Researcher: This site on a DUF2653 family protein from Priestia combines strands, with backbone groups that need hydrogen-bond partners, and helices bearing polar side chains. How can a nanobody satisfy both while shielding the hydrophobic residues among them?

Target sequence: MMEIKFNEQNVHDSVCEYIAYHEKNVSPYEVSVELCTDDFEEFYARVEFGGYEKTIYTKELIEAIHLNLVDKHNFDRNMLKTEVTFAEGEGIIAFVKVERGLSLVK

Starting nanobody: QVQLVESGGGLVQSGDSLRLSCTASGRGFSILDLGWYRQAPGKRRELVADIYSDGIEIYADSVKGRFTISRDNTKDTVYLQMNSLKPEDTAVYYCNAFNRRLNLEYWGKGTQVTVSS

The two are predicted to dock like this:
């Protein structure tokens, strides 16, 4: 069993890639992301691309993180469990638990 | 071609801390995925921690909360800070580097860590 830590930049970049994956004719470099939390400890992102704005919430943040791991690192989407959280001095970060990681034994 | 040299192993008491370092020679450190693996006598070599070139950190459950991996690309060095050491952490610790673009893997010679009760 493994745990993966995403720092705030990793979460931010995952959202950029996620938006580019789902939106026609958008590159991740065109996407501006602001990671946010509210008084109820909900996590969300305000996203801007091509003059268009939208908000994505915790479910979509988790999907973005999973997309990064599945597409870039060959993790099994069904084996990922993710918590998005706030850490003092680090910002909005994530922890991913993995039942069977690709590099558990070499 | 990358060569890896570990340092910082030794004999310590249960509950102590130890910091391992691994310095890479060659070009392209910043694009490497780096990690620490360990092998105890009679056991298979297992992942301890990885850090990807983009800074994503990966930990085996047995060490999470106690061990921290980090990298300094200006010194071509990856570190493993090991806190709250236990006798079951006793092993040879190997530095590993992976170049994902070239699909090439490199291993250090290992450094012994021994934790007495």
């Amino acid at each position: 069993m493994m745990e993966i830590k995403f720092n705030e930049q990793n979460v931010h970049d995952s959202v950029c890639e996620y938006i580019a994956y789902h939106e026609k004719n958008v590159s991740p470099y065109e996407v501006s992301v602001e990671l946010c939390t509210d008084d109820f400890e909900e996590f969300y992102a305000r996203v801007e691309f091509g003059g268009y704005e939208k908000t994505i919430y915790t479910k979509e943040l988790i999907e973005a993180i999973h997309l990064n791991l599945v597409d870039k690192h060959n993790f099994d989407r069904n084996m990922l469990k993710t918590e998005v959280t706030f850490a003092e001095g680090e910002g909005i970060i994530a922890f991913v638990k993995v039942e069977r990681g690709l590099s558990l034994v070499k | 071609q990358v060569q890896l040299v570990e340092s910082g192993g030794g004999l310590v008491q249960s509950g102590d801390s130890l910091r391992l370092s691994c310095t890479a020679s060659g070009r392209g450190f910043s694009i490497l995925d780096l990690g620490w693996y360990r092998q105890a006598p009679g056991k298979r070599r297992e992942l301890v921690a990885d850090i990807y070139s983009d800074g994503i950190e990966i930990y085996a459950d047995s060490v999470k909360g106690r061990f921290t991996i980090s990298r300094d690309n200006t010194k071509d060095t990856v570190y493993l800070q090991m806190n709250s050491l236990k006798p079951e952490d006793t092993a040879v610790y190997y530095c590993n580097a992976f170049n994902r673009r070239l699909n090439l893997e490199y291993w250090g010679k290992g450094t012994q860590v021994t934790v007495s009760s």

Modeller: The structures and binding effects here are inferred by computation, not observed. Numbering runs sequentially along each chain, without an antibody scheme.

The nanobody's CDR2 lies along a target strand, pairing backbone to backbone with the target's Glu3 and Lys5, and also reaches the target's helical Asn10 and His73. CDR3 meets the target's Lys72, His73 and Lys106. Every mutation is in the nanobody, and each design is made from the reference, the best design so far.

Researcher: Tyr52Gln in CDR2 with Asn96Arg in CDR3 would impair recognition of the target. True?

Modeller: True, predicted recognition is impaired. Tyr52 packs against the target's His73, while Asn96 only grazes its Lys106. The variant has no reliable pose. Losing the ring or bringing a positive charge near lysine could each be responsible.

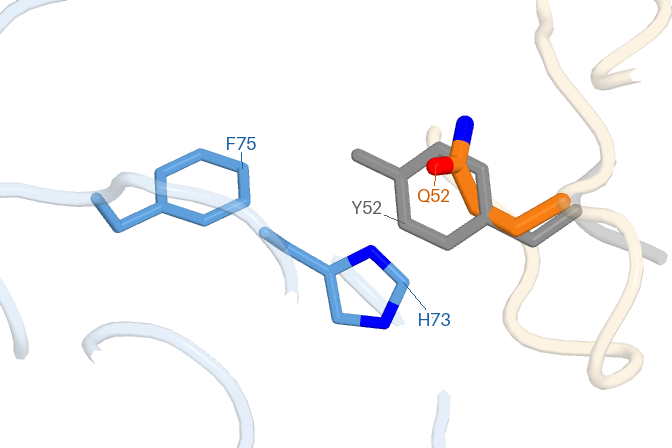
Tyr52Gln beside target His73 and Phe75, with the old side chain gray, the new one orange and target residues blue. In every panel, a dashed line is a polar contact in that particular model; only those that persist from model to model count as bonds in the text.

Researcher: Is Tyr59Asp, in CDR2, likely to gain or lose affinity?

Modeller: Likely to lose a great deal. Tyr59 pairs with the target's Glu3 through the backbone, yet the side chain evidently matters, since the variant cannot be placed with confidence. The ring may support the strand, and aspartate may also repel Glu3.

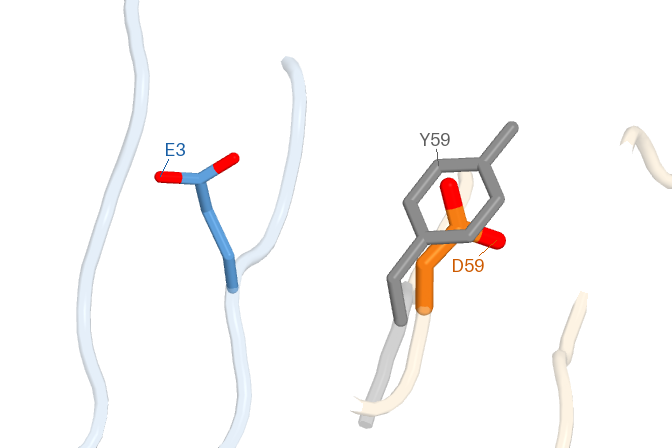
Tyr59Asp beside target Glu3.

Researcher: True or false: Arg100Lys, in CDR3, would outperform the reference.

Modeller: True, it is predicted to bind better and becomes the reference. Arg100 hydrogen-bonds to the target's His73 and the backbone of its Lys72, whereas lysine keeps the charge but only brushes His73. The contacts do not explain the gain.

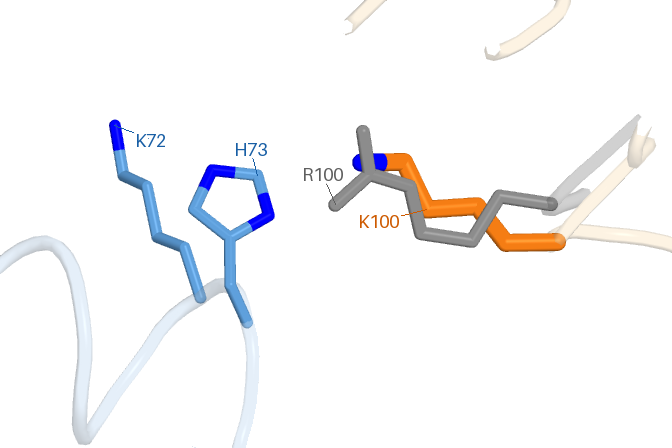
Arg100Lys beside target Lys72 and His73.

Researcher: Would Tyr52Ala with Ile56Ala, both in CDR2, impair recognition?

Modeller: Yes, severely, in the prediction. Tyr52 rests on the target's His73, and Ile56 on its Phe6 and Asn10. With alanines, no dependable pose emerges. Methyl groups probably leave too much of that surface uncovered, though the loss cannot be divided between the positions.

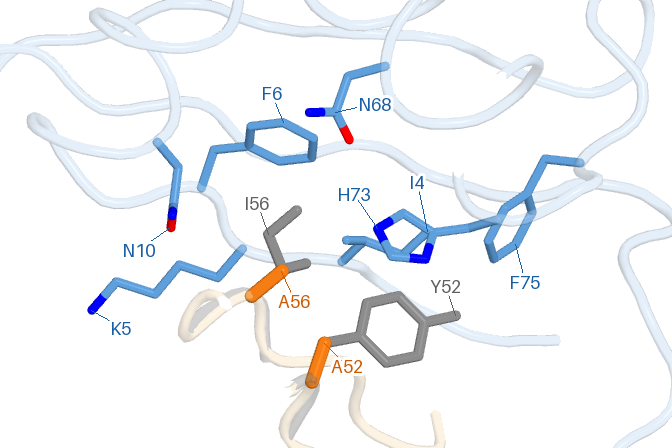
Ile56Ala and Tyr52Ala, overlaid on the reference pose, with target Ile4, Phe6, Asn10 and His73.

Researcher: Should Ile58Phe, in CDR2, gain or lose affinity?

Modeller: It is expected to lose heavily. Ile58 nestles against the target's Met2 and Ile4, and phenylalanine leaves the binding mode uncertain. Both are hydrophobic, so shape is the likelier issue: a broad, rigid ring may not fit where a branched chain does.

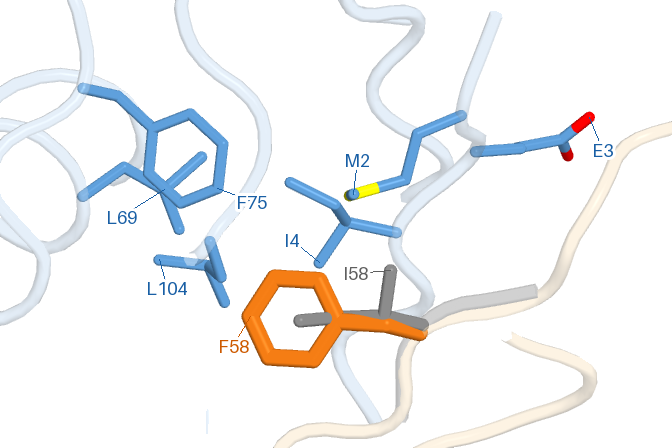
Ile58Phe among target Met2, Ile4, Leu69 and Phe75.

Researcher: Would Ile56Val with Ile58Val outperform the reference?

Modeller: No, predicted binding is far weaker. These CDR2 isoleucines cover the target's Phe6 and Asn10, and its Met2 and Ile4, respectively. Each valine is a carbon shorter, and together they give no reliable pose. Packing may loosen at either position or both.

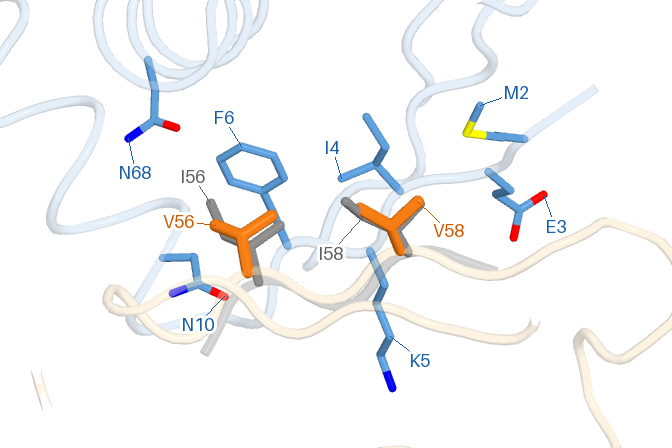
Ile56Val and Ile58Val with target Met2, Ile4, Phe6 and Asn10.

Researcher: Asp54Ser with Ile58Val, both in CDR2, would impair recognition. True?

Modeller: Not true; predicted recognition improves, and this becomes the reference. Ser54 retains the backbone hydrogen bond to the target's Asn10, and Val58 still packs against its Met2 and Ile4. Lys100 also gains a hydrogen bond to the backbone of the target's Lys72. Removing a charge at the interface may help, but neither mutation is isolated. Valine is acceptable at 58 here, which casts suspicion on Ile56Val in the previous design.

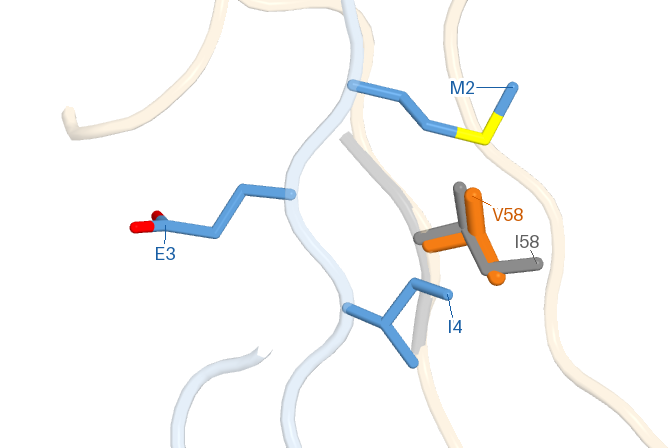
Ile58Val beside target Met2, Glu3 and Ile4.

Researcher: Are Leu32Ala and Leu34Met in CDR1, with Tyr52Leu and Ser54Asn in CDR2, likely to gain or lose affinity?

Modeller: Likely to lose it, by a wide margin. Neither leucine has a lasting target contact, while Tyr52 meets the target's His73 and Ser54 its Asn10. The variant has no credible placement. Loss of the aromatic ring is one suspect, but the CDR1 mutations could also disturb the nanobody's own packing.

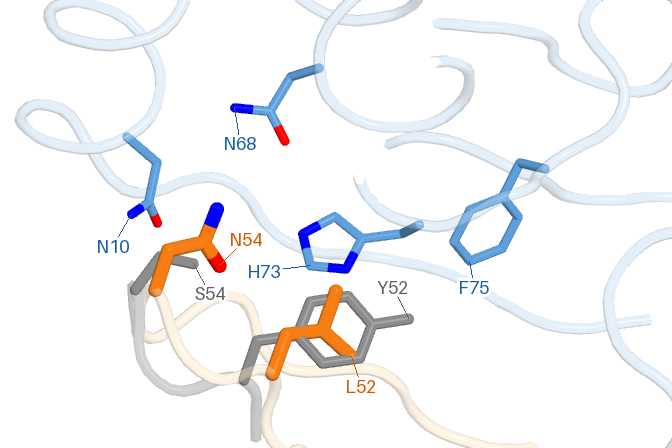
Tyr52Leu and Ser54Asn with target Asn10, Asn68, His73 and Phe75.

Researcher: True or false: Val58Met in CDR2 with Glu105Asp in CDR3 would beat the reference.

Modeller: False, it is predicted to fall far behind. Val58 sits against the target's Met2 and Ile4, and Glu105 forms a salt bridge with its Lys106. The new pose is unresolved. Unbranched methionine may suit the strand poorly, and the shorter aspartate may not reach the lysine.

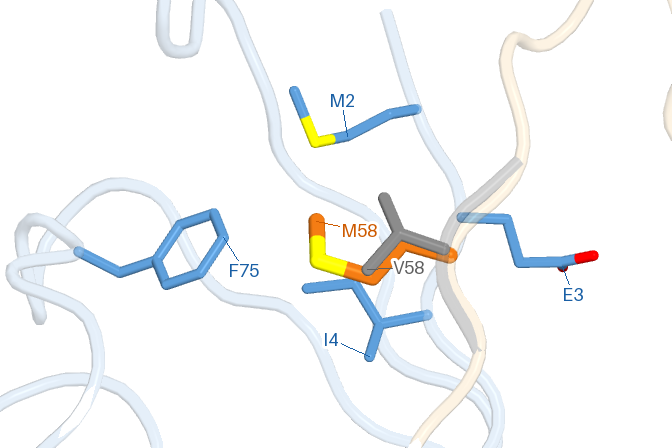
Val58Met, overlaid on the reference pose, with target Met2, Glu3, Ile4 and Phe75.

Researcher: Would Gly28Pro in CDR1, Ser54Asn in CDR2, and Asn99Asp and Lys100Arg in CDR3 together impair recognition?

Modeller: Yes, the computed loss is large. Asn54 keeps the backbone bond to the target's Asn10, and positions 28 and 99 make no stable contact before or after. Arg100 trades the bond to the target's Lys72 for packing on its His73, and the nanobody's Glu105 gains packing on the target's Lys106. These shifts hardly explain so large a drop. Proline might distort CDR1, but that is conjecture.

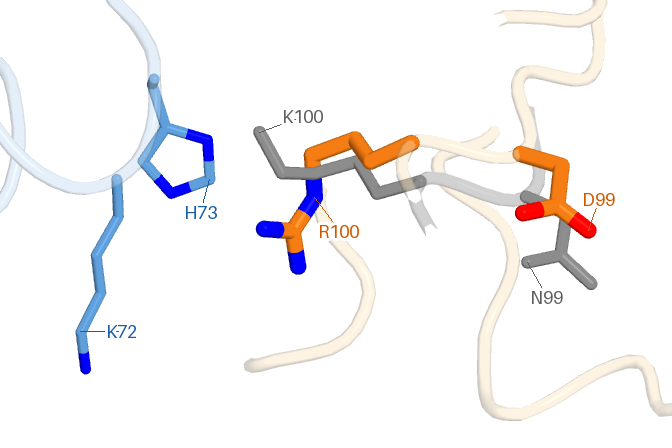
Lys100Arg and Asn99Asp with target Lys72 and His73.

Researcher: Is Ile56Val with Tyr59Val, in CDR2, likely to gain or lose affinity?

Modeller: Likely to lose substantially. Val56 still touches the target's Phe6 and Asn10, and Val59 still pairs with its Glu3, so the contacts offer no explanation. Smaller side chains may fill the same places less well. Both designs containing Val56 fare badly, as do both lacking Tyr59.

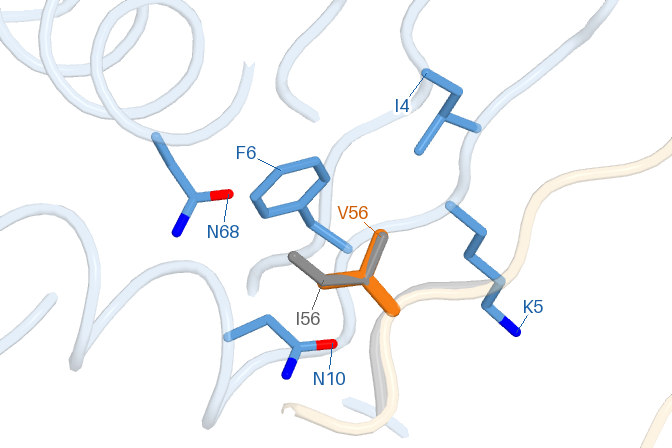
Ile56Val with target Ile4, Lys5, Phe6, Asn10 and Asn68.

Researcher: Would Tyr52Leu with Gly55Val, in CDR2, outperform the reference?

Modeller: No, it is predicted to do much worse. Tyr52 leans on the target's His73, and Gly55 just skims its Asn10. No trustworthy pose remains. Leucine lacks the flat aromatic face, while valine may resist a backbone turn that glycine adopts easily.

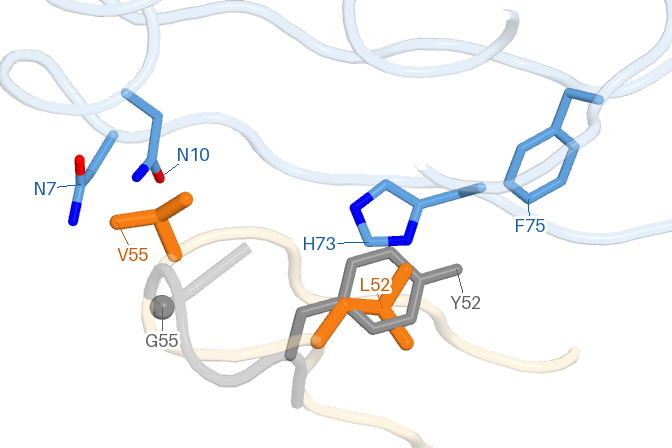
Tyr52Leu and Gly55Val, overlaid on the reference pose, with target Asn7, Asn10, His73 and Phe75.

Researcher: Gly55Leu and Glu57Asp in CDR2, with Lys100Arg and Glu105Asp in CDR3, would impair recognition. True?

Modeller: True, predicted recognition falls sharply. In the reference, Gly55 lies near the target's Asn10, Glu57 pairs with the backbone of its Lys5, Lys100 bonds to its Lys72, and Glu105 forms the salt bridge to its Lys106. The variant cannot be positioned reliably. Bulk at 55 and shorter acids are plausible causes that cannot be separated.

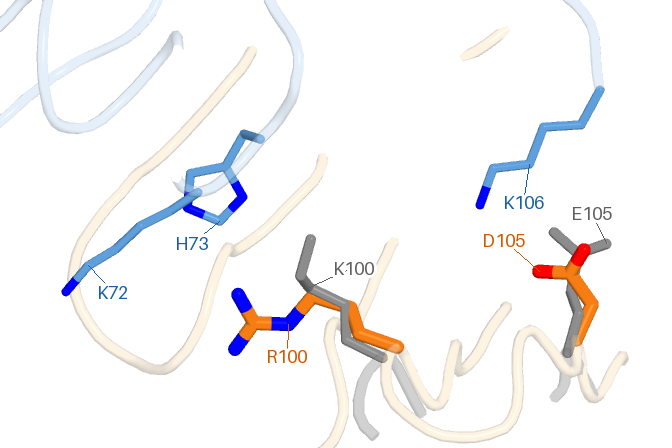
Lys100Arg and Glu105Asp, overlaid on the reference pose, with target Lys72, His73 and Lys106.

Researcher: Should Tyr52Gln in CDR2 with Asn96Leu in CDR3 gain or lose affinity?

Modeller: A large loss is expected, with no settled pose. Glutamine removes the ring from the target's His73. Asn96 hydrogen-bonds to the target's Lys106 in this reference, which a leucine side chain cannot do. Gln52 fares poorly with either replacement at 96, but both designs also sacrifice that asparagine.

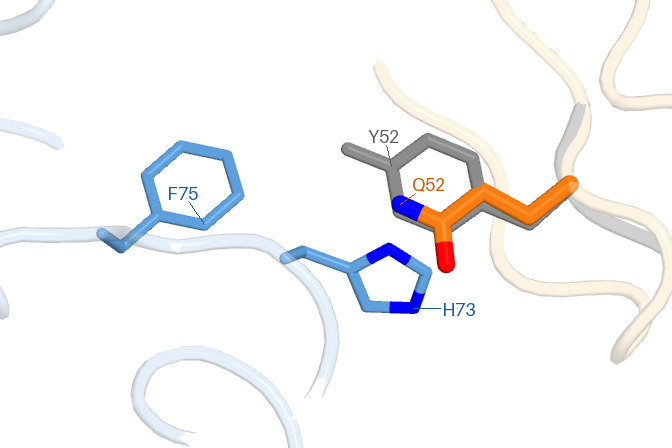
Tyr52Gln, overlaid on the reference pose, with target His73 and Phe75.

Researcher: True or false: Asp33Gln, in CDR1, would outperform the reference.

Modeller: False, modelled binding is weaker. Asp33 lightly touches the target's His73, and glutamine has no persistent target contact. So small a contact explains little, although the short acid might help organize neighboring side chains.

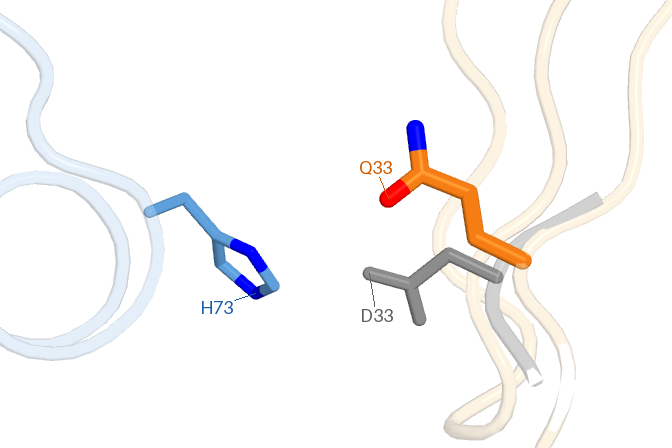
Asp33Gln beside target His73.

Researcher: Would Glu57Leu in CDR2, with Asn99Asp, Lys100Arg and Arg101Ala in CDR3, impair recognition?

Modeller: No, predicted recognition improves, and all of these carry into the new reference. Leu57 preserves the backbone pairing with the target's Lys5, so an acid is not required there. Arg100 packs on the target's His73 instead of bonding to its Lys72, and framework Leu47 regains packing on the target's Met2. Positions 99 and 101 still lack a steady contact.

Asn99Asp and Lys100Arg also appear in the much poorer design with Gly28Pro and Ser54Asn, so their companions matter. Leucine may stabilize the paired strand, but no single mutation can take the credit.

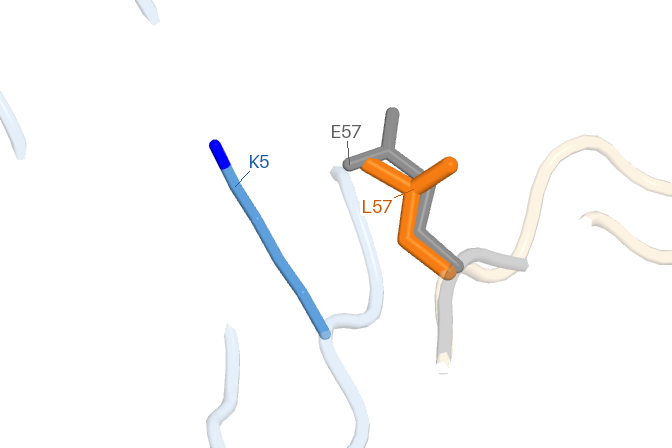
Glu57Leu beside target Lys5.

Researcher: Are Ser54Thr, Gly55Ala and Leu57Tyr in CDR2, with Asn103Ser in CDR3, likely to gain or lose affinity?

Modeller: Likely to lose considerably, and the pose becomes indeterminate. Ser54 and Gly55 adjoin the target's Asn10, Leu57 pairs with its Lys5, and Asn103 has no regular contact. Added bulk may crowd the CDR2 turn. Every replacement of Gly55 accompanies a large loss, though always alongside other mutations.

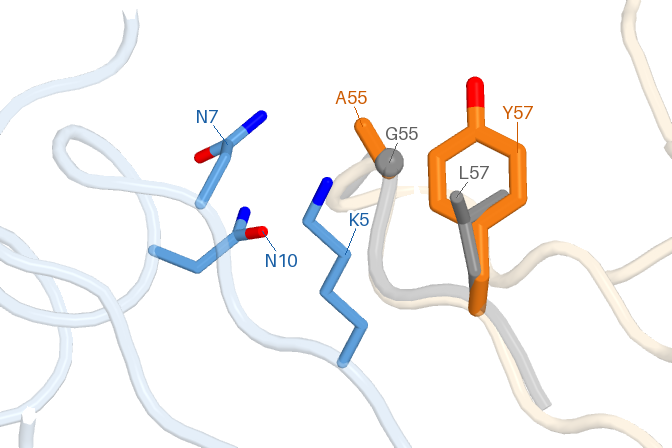
Leu57Tyr and Gly55Ala, overlaid on the reference pose, with target Lys5, Asn7 and Asn10.

Researcher: Would Tyr52Asn, in CDR2, outperform the reference?

Modeller: No, it is predicted to bind far less well. Tyr52 packs on the target's His73, and asparagine yields no convincing pose. This mutation stands alone, so it shows directly that the position matters. A need for a broad aromatic face would also fit the results with glutamine, alanine and leucine.

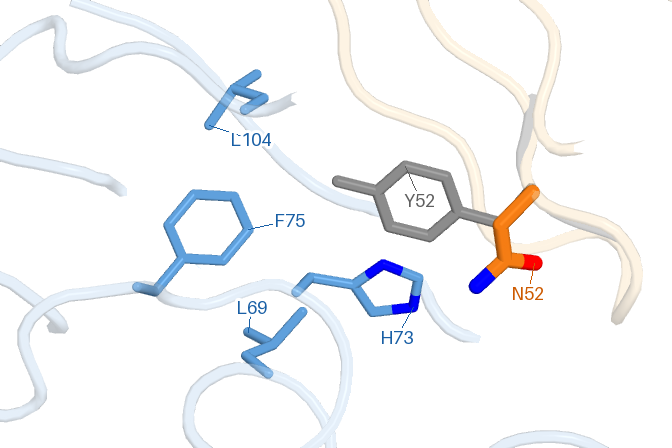
Tyr52Asn, overlaid on the reference pose, with target Leu69, His73, Phe75 and Leu104.

Researcher: Which design is best overall?

Modeller: The one carrying Asp54Ser, Glu57Leu, Ile58Val, Asn99Asp and Arg101Ala, with position 100 back to arginine. It is predicted to bind far better than the start, and its modelled interface is confident.

Final nanobody: QVQLVESGGGLVQSGDSLRLSCTASGRGFSILDLGWYRQAPGKRRELVADIYSSGILVYADSVKGRFTISRDNTKDTVYLQMNSLKPEDTAVYYCNAFDRALNLEYWGKGTQVTVSS

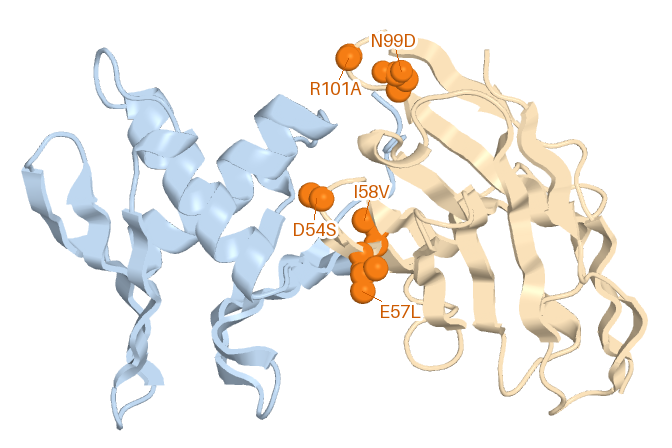
The final complex, with the target pale blue, the nanobody pale orange and side chains that differ from the start as orange spheres.

Researcher: What does this target want from a binder?

Modeller: The predictions favor a strand paired with the target's own. Nanobody Leu57 and Tyr59 bond to the backbone of target Lys5 and Glu3. Framework Asp61 continues the pairing to target Met1, and framework Lys64 forms a salt bridge with target Glu3.

Around that strand, they favor closely fitted side chains: tyrosine at 52 against target His73, isoleucine at 56 against target Phe6 and Asn10, and a compact branched residue at 58 against target Met2 and Ile4. They also favor keeping Tyr59 and Asp33, with small Ser54 and Gly55 beside target Asn10. In CDR3, Arg100 covers target His73, though lysine also serves, while Phe98 and Glu105 pack on target Val105.

The clearest things to avoid, from single mutations, are a small polar residue at 52, phenylalanine at 58 and aspartate at 59. Combined mutations also argue, less directly, against shortening Ile56 or Glu105 and against giving position 55 a side chain.